Researcher: The site on this bacterial DUF86 domain-containing protein mixes lysines, arginines and acidic groups with tyrosines and aliphatic side chains. How does a helical minibinder of 74 residues cover the greasy parts without stranding the charges?

The target is: MTNLMLIEDKISSIKKYLKILERYKKLSRKEIEQNIDLRGAVERYLYLVTQATIDLAETIIAYKKFRKPTTYSENFDILKEETVISTDLTKNMIDMAGFRNIMTHDYDKLDYKKIYDVLKNKLTDIEKFVKSVSKYLSI

The starting binder is: MSPEEAEEAARLIVEEYDGLTPEQVERLRQILRHGVGSDEGMAIFEELLDQMSDEDADAFFAGLLAGFRRFAAQ

Folding the sequences together gives this model.
């Protein structure tokens, strides 16, 4: 039960962050560009939700005893191989892992346009991911 | 933001959303002083949201944005 509890806890964290970010969608592009404080909050919640999503994938892989990943993006390839998620969703989640890497390793390359695009257009991919893994695990 | 700016922004936010207790208004001032995107500000903000229904949290956030927009226009 401990491993399934970890999965459920991570799903709960993702849902919490998504709810907060959904409220931040009300920000205009100009506000993201010009208000460092509000942009900073969006950046931090985007980091938290993307990291929690990767952690969730890692936890599921360990729980199901699938093959071990060698990169963050490989987590999603493994879940595709096991038919937990679709091919299209896998591509989108690998792109999300790439975004998370920029936030941690190439922060100088992170600009408000990328932040705005992820906020407005890419959170539904995380929603779909949670739905797919929940369906797979019957939770 | 500065203490003076945080006080003015909080005043404008309270005008837009009057559902906070006095204790919660002081927590809002702390969020604004630290910065909403700071570790300290985010922690306090999440504590406030945890004290609210989804409906109250939505109304509070709408007031927050309206207050920020009025503050920026000054």
């Amino acid at each position: 039960m401990t491993n399934l509890m970890l999965i459920e806890d991570k799903i709960s964290s993702i849902k919490k962050y998504l709810k907060i970010l959904e409220r931040y969608k009300k920000l205009s592009r100009k506000e993201i560009e010009q208000n460092i404080d509000l942009r900073g909050a969006v950046e931090r919640y985007l980091y938290l939700v993307t990291q929690a999503t990767i952690d969730l994938a890692e936890t599921i892989i360990a729980y199901k005893k699938f093959r071990k990943p060698t990169t963050y993006s490989e987590n999603f390839d493994i879940l595709k191989e096991e038919t937990v998620i679709s091919t299209d969703l896998t591509k989108n989640m690998i792109d999300m892992a790439g975004f998370r890497n920029i936030m941690t390793h190439d922060y100088d390359k992170l600009d408000y346009k990328k932040i705005y695009d992820v906020l407005k257009n890419k959170l539904t991919d995380i929603e779909k991911f949670v739905k797919s893994v929940s369906k797979y695990l019957s939770i | 933001m500065s203490p003076e700016e945080a006080e003015e922004a909080a005043r404008l936010i309270v005008e837009e959303y009057d559902g906070l207790t006095p204790e919660q208004v002081e927590r809002l001032r702390q969020i604004l002083r630290h910065g909403v995107g700071s570790d300290e500000g985010m922690a306090i903000f999440e504590e406030l949201l945890d004290q609210m229904s989804d409906e109250d949290a939505d109304a509070f956030f709408a007031g927050l944005l309206a207050g920020f927009r009025r503050f920026a226009a000054q």

Modeller: That takes comparing each mutant with the reference, the best design so far. All structures and binding outcomes here are predictions, with no measured affinities behind them.

Researcher: Binder M42, in helix 3, lies against target R44 and Y45. What does M42→A do?

Modeller: Predicted affinity increases, and this mutant becomes the reference. Alanine keeps the R44 contact but leaves Y45, and the binder's loop loses its backbone hydrogen bonds to target D37. Those losses don't explain a gain, though a small residue may sit more comfortably here.

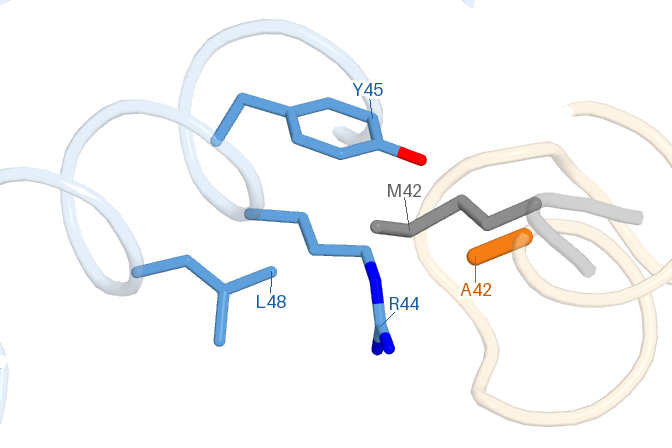
Binder M42→A beside target R44, Y45 and L48, with the old side chain gray, the new one orange and target residues blue. Throughout, dashed lines are the polar contacts of just the one model drawn; some don't hold up in repeat predictions, and the text doesn't count them.

Researcher: Binder E46, also in helix 3, forms a salt bridge with target K16 and a hydrogen bond with Y45. What about E46→F?

Modeller: It is expected to be a much weaker binder. The ring reaches target K16, Y17 and I20 but gives up both polar bonds, and its rigid bulk may fit poorly.

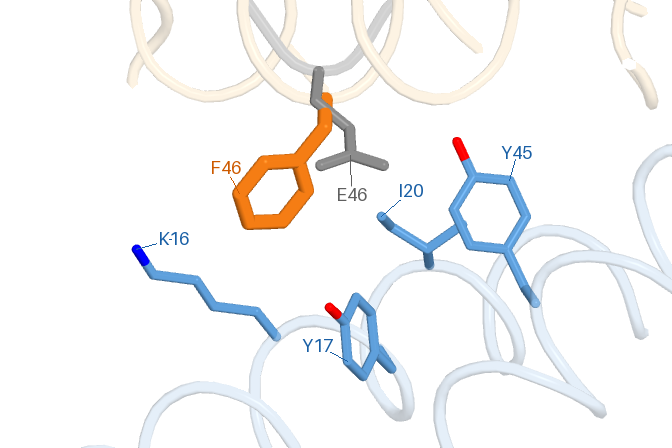
Binder E46→F among target K16, Y17, I20 and Y45.

Researcher: In helix 4, binder L65 rests on target L27. How does L65→M fare?

Modeller: It underperforms badly in silico. Methionine touches both L27 and L38 of the target, while binder R69 stops lying against target E31. Branched leucine may hold this end in place better than a flexible chain.

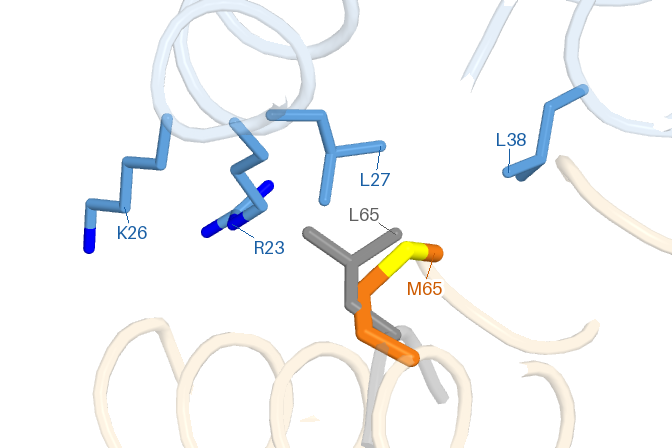
Binder L65→M near target R23, K26, L27 and L38.

Researcher: Binder F61, in the same helix, covers target R23 and Y24. And F61→E?

Modeller: Predicted affinity decreases sharply, and no reliable complex emerges. Glutamate could in principle pair with arginine, but it probably cannot replace the ring's broad nonpolar surface.

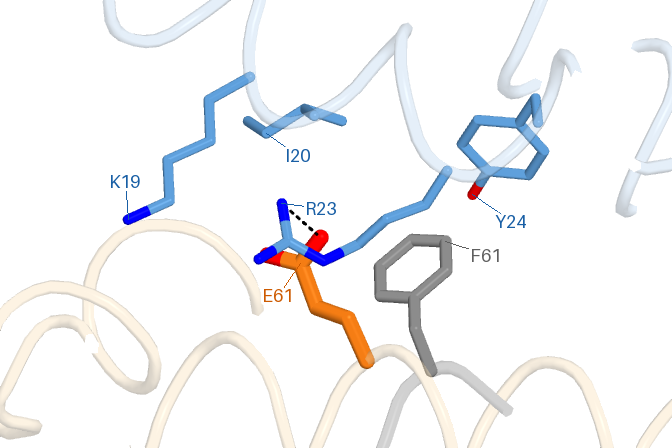
Binder F61→E near target K19, I20, R23 and Y24.

Researcher: Return to binder E46, partner of target K16 and Y45. What happens with E46→R?

Modeller: Predicted binding is essentially unchanged, so the reference stays. Arginine puts a like charge near K16, yet lies along target K16, Y17, I20 and Y45, while binder D50 takes over the K16 salt bridge. Packing by its long stem and that new pairing may offset the repulsion.

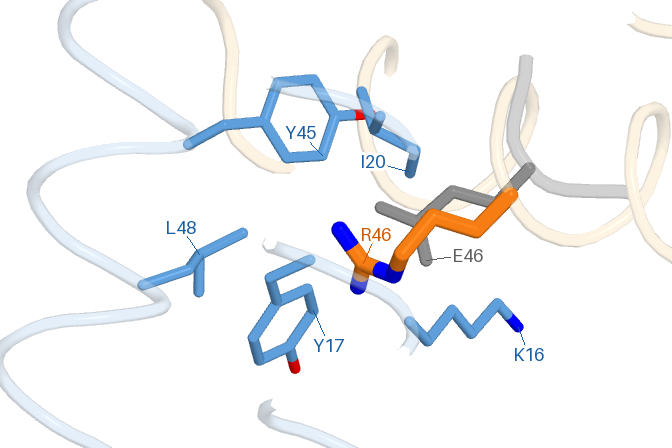
Binder E46→R among target K16, Y17, I20, Y45 and L48.

Researcher: Binder D58, in helix 4, makes a salt bridge with target R23. What comes of D58→L?

Modeller: This replacement is predicted to diminish binding greatly, leaving the binder's placement uncertain. Leucine presumably deprives R23 of a needed countercharge.

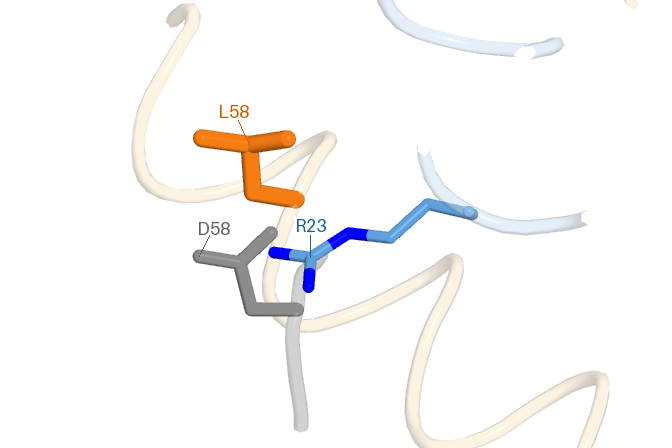
Binder D58→L beside target R23.

Researcher: Take E46→F, F61→N and F68→V together. The original residues meet target K16 and Y45, R23 and Y24, and D37 and L38, respectively.

Modeller: The mutant falls far below the reference in silico, with no trustworthy pose. E46→F is already costly alone, and removing helix 4's rings may add to that, but the shares can't be separated.

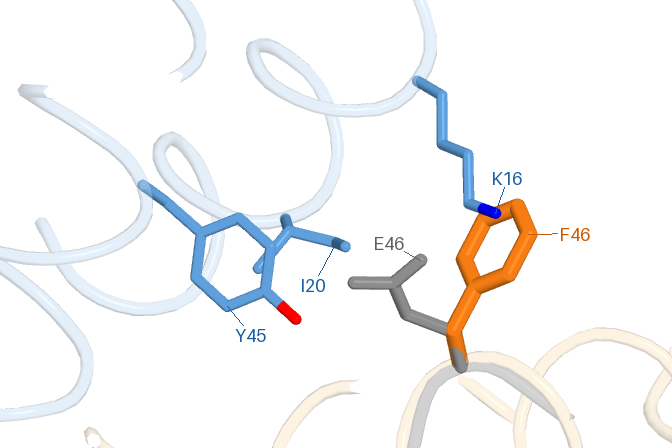
Binder E46→F near target K16, I20 and Y45, with the mutant laid onto the earlier design's pose.

Researcher: Binder R69, late in helix 4, pairs with target E31 and hydrogen-bonds to the K26 backbone. What does R69→F give?

Modeller: A far weaker binder is expected. Phenylalanine finds target L27 and L38, but that greasy contact apparently can't repay the lost polar bonds.

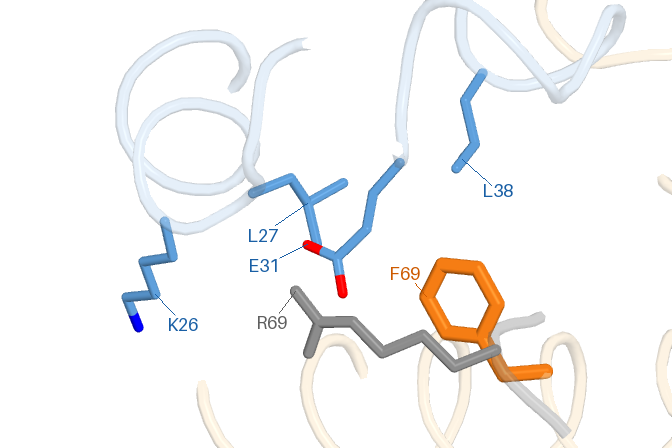
Binder R69→F near target K26, L27, E31 and L38.

Researcher: The reference's A42 touches target R44. How about A42→E?

Modeller: Predicted affinity drops steeply. Glutamate contacts target R44 and hydrogen-bonds to Y45, but forms no salt bridge, and binder V36 loses target A41. As with methionine, a longer side chain may crowd this spot.

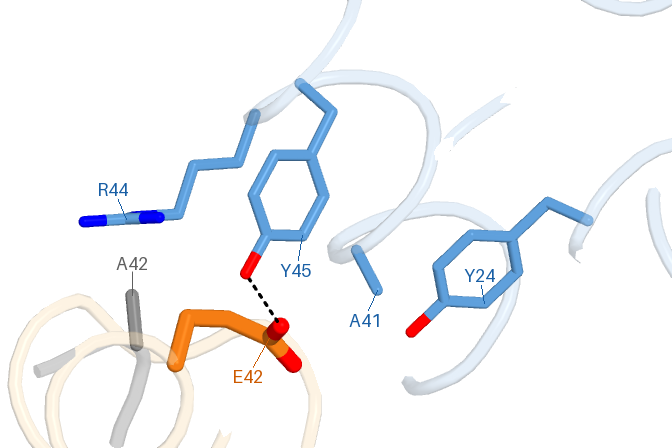
Binder A42→E near target Y24, A41, R44 and Y45.

Researcher: Consider S38→E, E46→D and A57→G. Binder S38, in the loop, grazes target R44, E46 bonds to K16 and Y45, and A57, in helix 4, just brushes R23.

Modeller: Together they are predicted to diminish binding severely. Binder E38 finds no lasting partner, G57 remains marginal, and the shorter D46 holds target Y45 but loses K16. Glycine may also loosen the helix, though no single replacement can be blamed.

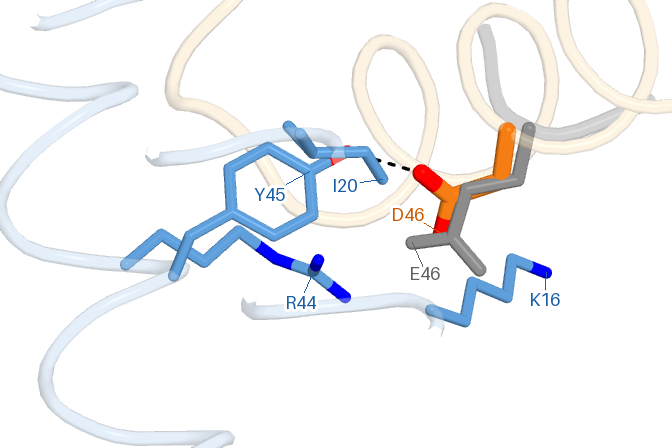
Binder E46→D near target K16, I20, R44 and Y45.

Researcher: What if binder D58, paired with target R23, undergoes D58→A?

Modeller: That mutant also underperforms by a wide margin in silico. Alanine hardly reaches R23, and binder L49 comes off target I20. With small and large nonpolar residues both faring poorly, the missing charge is the likely cause.

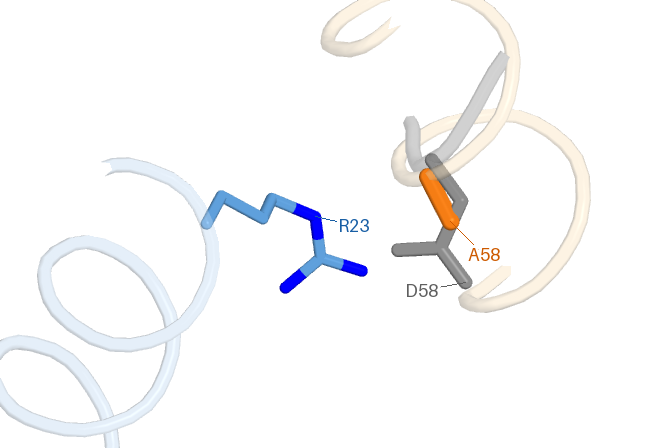
Binder D58→A beside target R23.

Researcher: Binder F68, in helix 4, sits against target D37 and L38. What follows from F68→Y?

Modeller: It is expected to be a stronger binder and becomes the reference. Tyrosine keeps the same neighbours, so the contacts alone don't explain the gain. Its hydroxyl may suit the polar surroundings of D37.

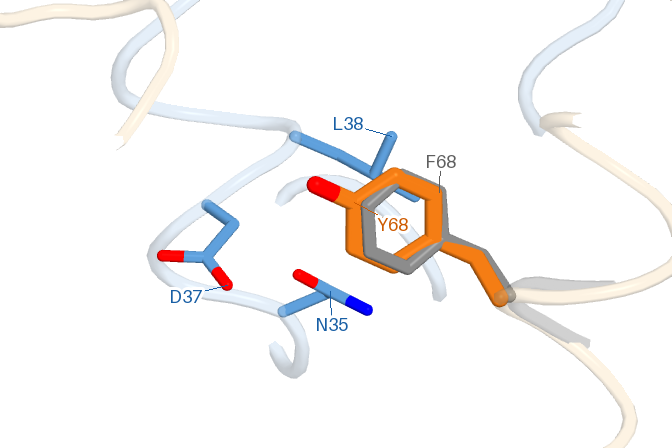
Binder F68→Y near target N35, D37 and L38.

Researcher: In this reference, binder E46 still bonds to target K16 and Y45. And E46→H?

Modeller: Predicted affinity decreases greatly. Histidine touches target I20 and Y45 but loses K16 and the hydrogen bond to Y45. Like phenylalanine, it may be the wrong shape.

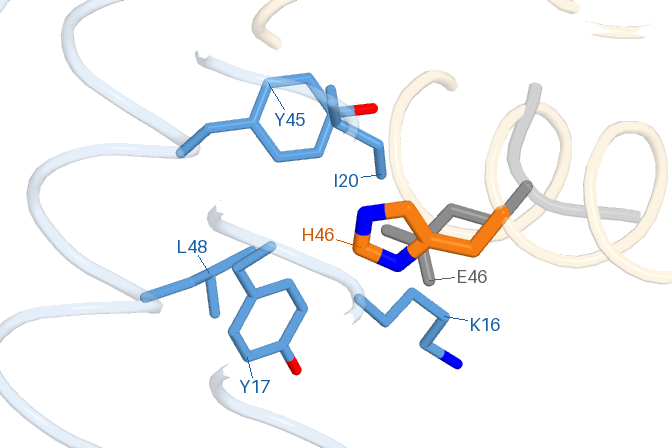
Binder E46→H among target K16, Y17, I20, Y45 and L48.

Researcher: Binder F61 still covers target R23 and Y24. What does F61→Y do?

Modeller: It underperforms heavily in silico, and the complex can't be placed with confidence. Given the glutamate result, this position may reject polar groups, even a hydroxyl on the same ring.

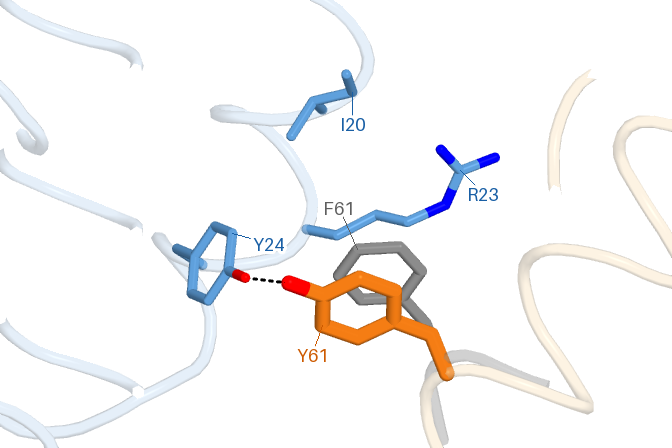
Binder F61→Y near target I20, R23 and Y24.

Researcher: Now combine D39→G, E46→G and R69→F. Binder D39, in helix 3, pairs with target R44, E46 with K16, and R69 with E31.

Modeller: Expect a much weaker binder, with no dependable pose. The replacements remove those salt bridges and put glycines into a helix. Either could hurt, and D39's own share is unknown.

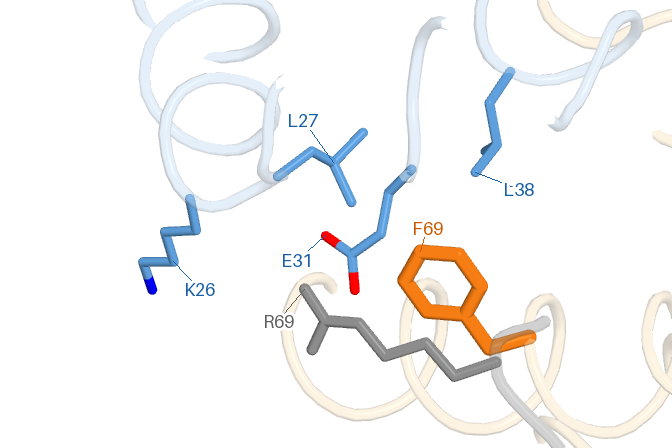
Binder R69→F near target K26, L27, E31 and L38.

Researcher: What about E46→L, D50→T and L64→F? Binder E46 bonds to target K16 and Y45, D50 in helix 3 only skims K16, and L64 in helix 4 has no consistent partner.

Modeller: The combination is predicted to boost binding and becomes the reference. Binder L46 nestles against target K16, Y17 and I20, T50 meets K16, and F64 lightly touches Y24 and L38. Binder V36 also settles onto target D37 and L38. Better nonpolar packing may outweigh the lost polar bonds, but no replacement can take the credit alone.

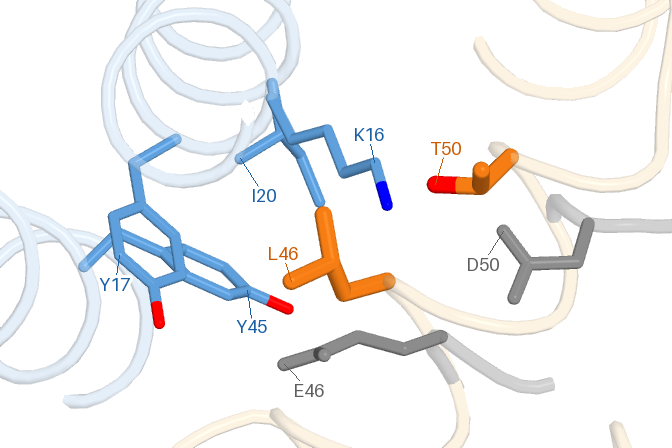
Binder E46→L and D50→T near target K16, Y17, I20 and Y45.

Researcher: Binder D58 still pairs with target R23. How does D58→L fare on this background?

Modeller: Predicted affinity again falls sharply, with no credible pose, so the reference stays. The new packing apparently can't substitute for that salt bridge.

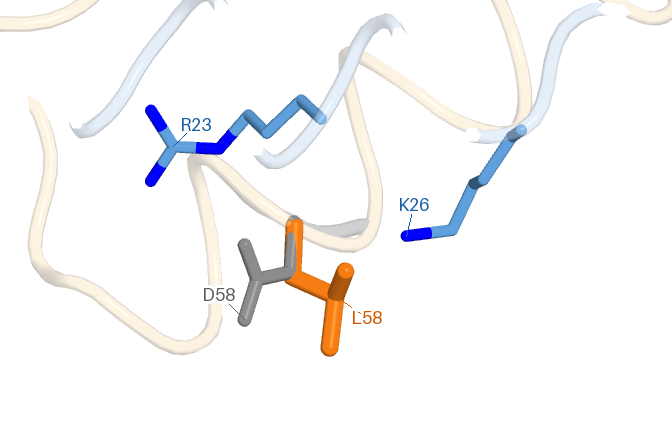
Binder D58→L near target R23 and K26, with the mutant laid onto the earlier design's pose.

Researcher: Which design is best overall?

Modeller: The one carrying M42→A, E46→L, D50→T, L64→F and F68→Y. It far outperforms the start in silico, with a confidently modelled interface.

Its sequence is: MSPEEAEEAARLIVEEYDGLTPEQVERLRQILRHGVGSDEGAAIFLELLTQMSDEDADAFFAGFLAGYRRFAAQ

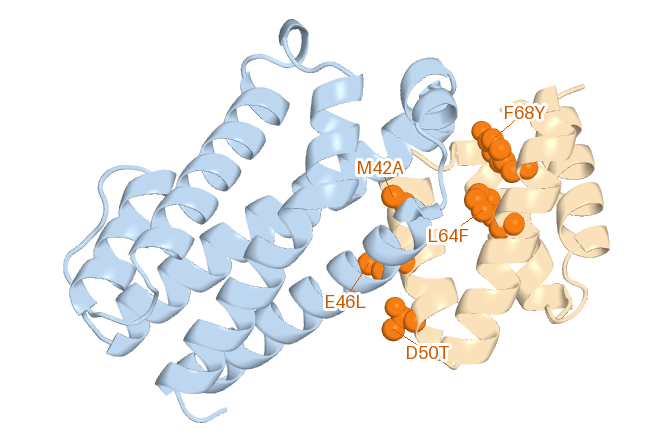
The final complex, with the target pale blue, the binder pale orange and side chains differing from the start as orange spheres.

Researcher: So what does this target want from a binder?

Modeller: The predictions favor a nonpolar centre bordered by matched charges. Binder F61 covers target R23 and Y24, and L65 covers K26 and L27, supported by F45 on target Y24 and L49 on I20. Binder 42 does best small, and 68 as tyrosine, which in the final model hydrogen-bonds to target D37. Leucine at 46 suits target K16, Y17 and I20, at least alongside binder T50 and F64.

Among the charges, the predictions most clearly favor keeping binder D58 against target R23 and binder R69 against target E31. Binder D39 and D54 pair with target R44 and K19, though neither is changed alone. The choices to avoid on the binder are nonpolar residues at 58 or 69, polar groups at 61, rings at 46, long side chains at 42 and methionine at 65.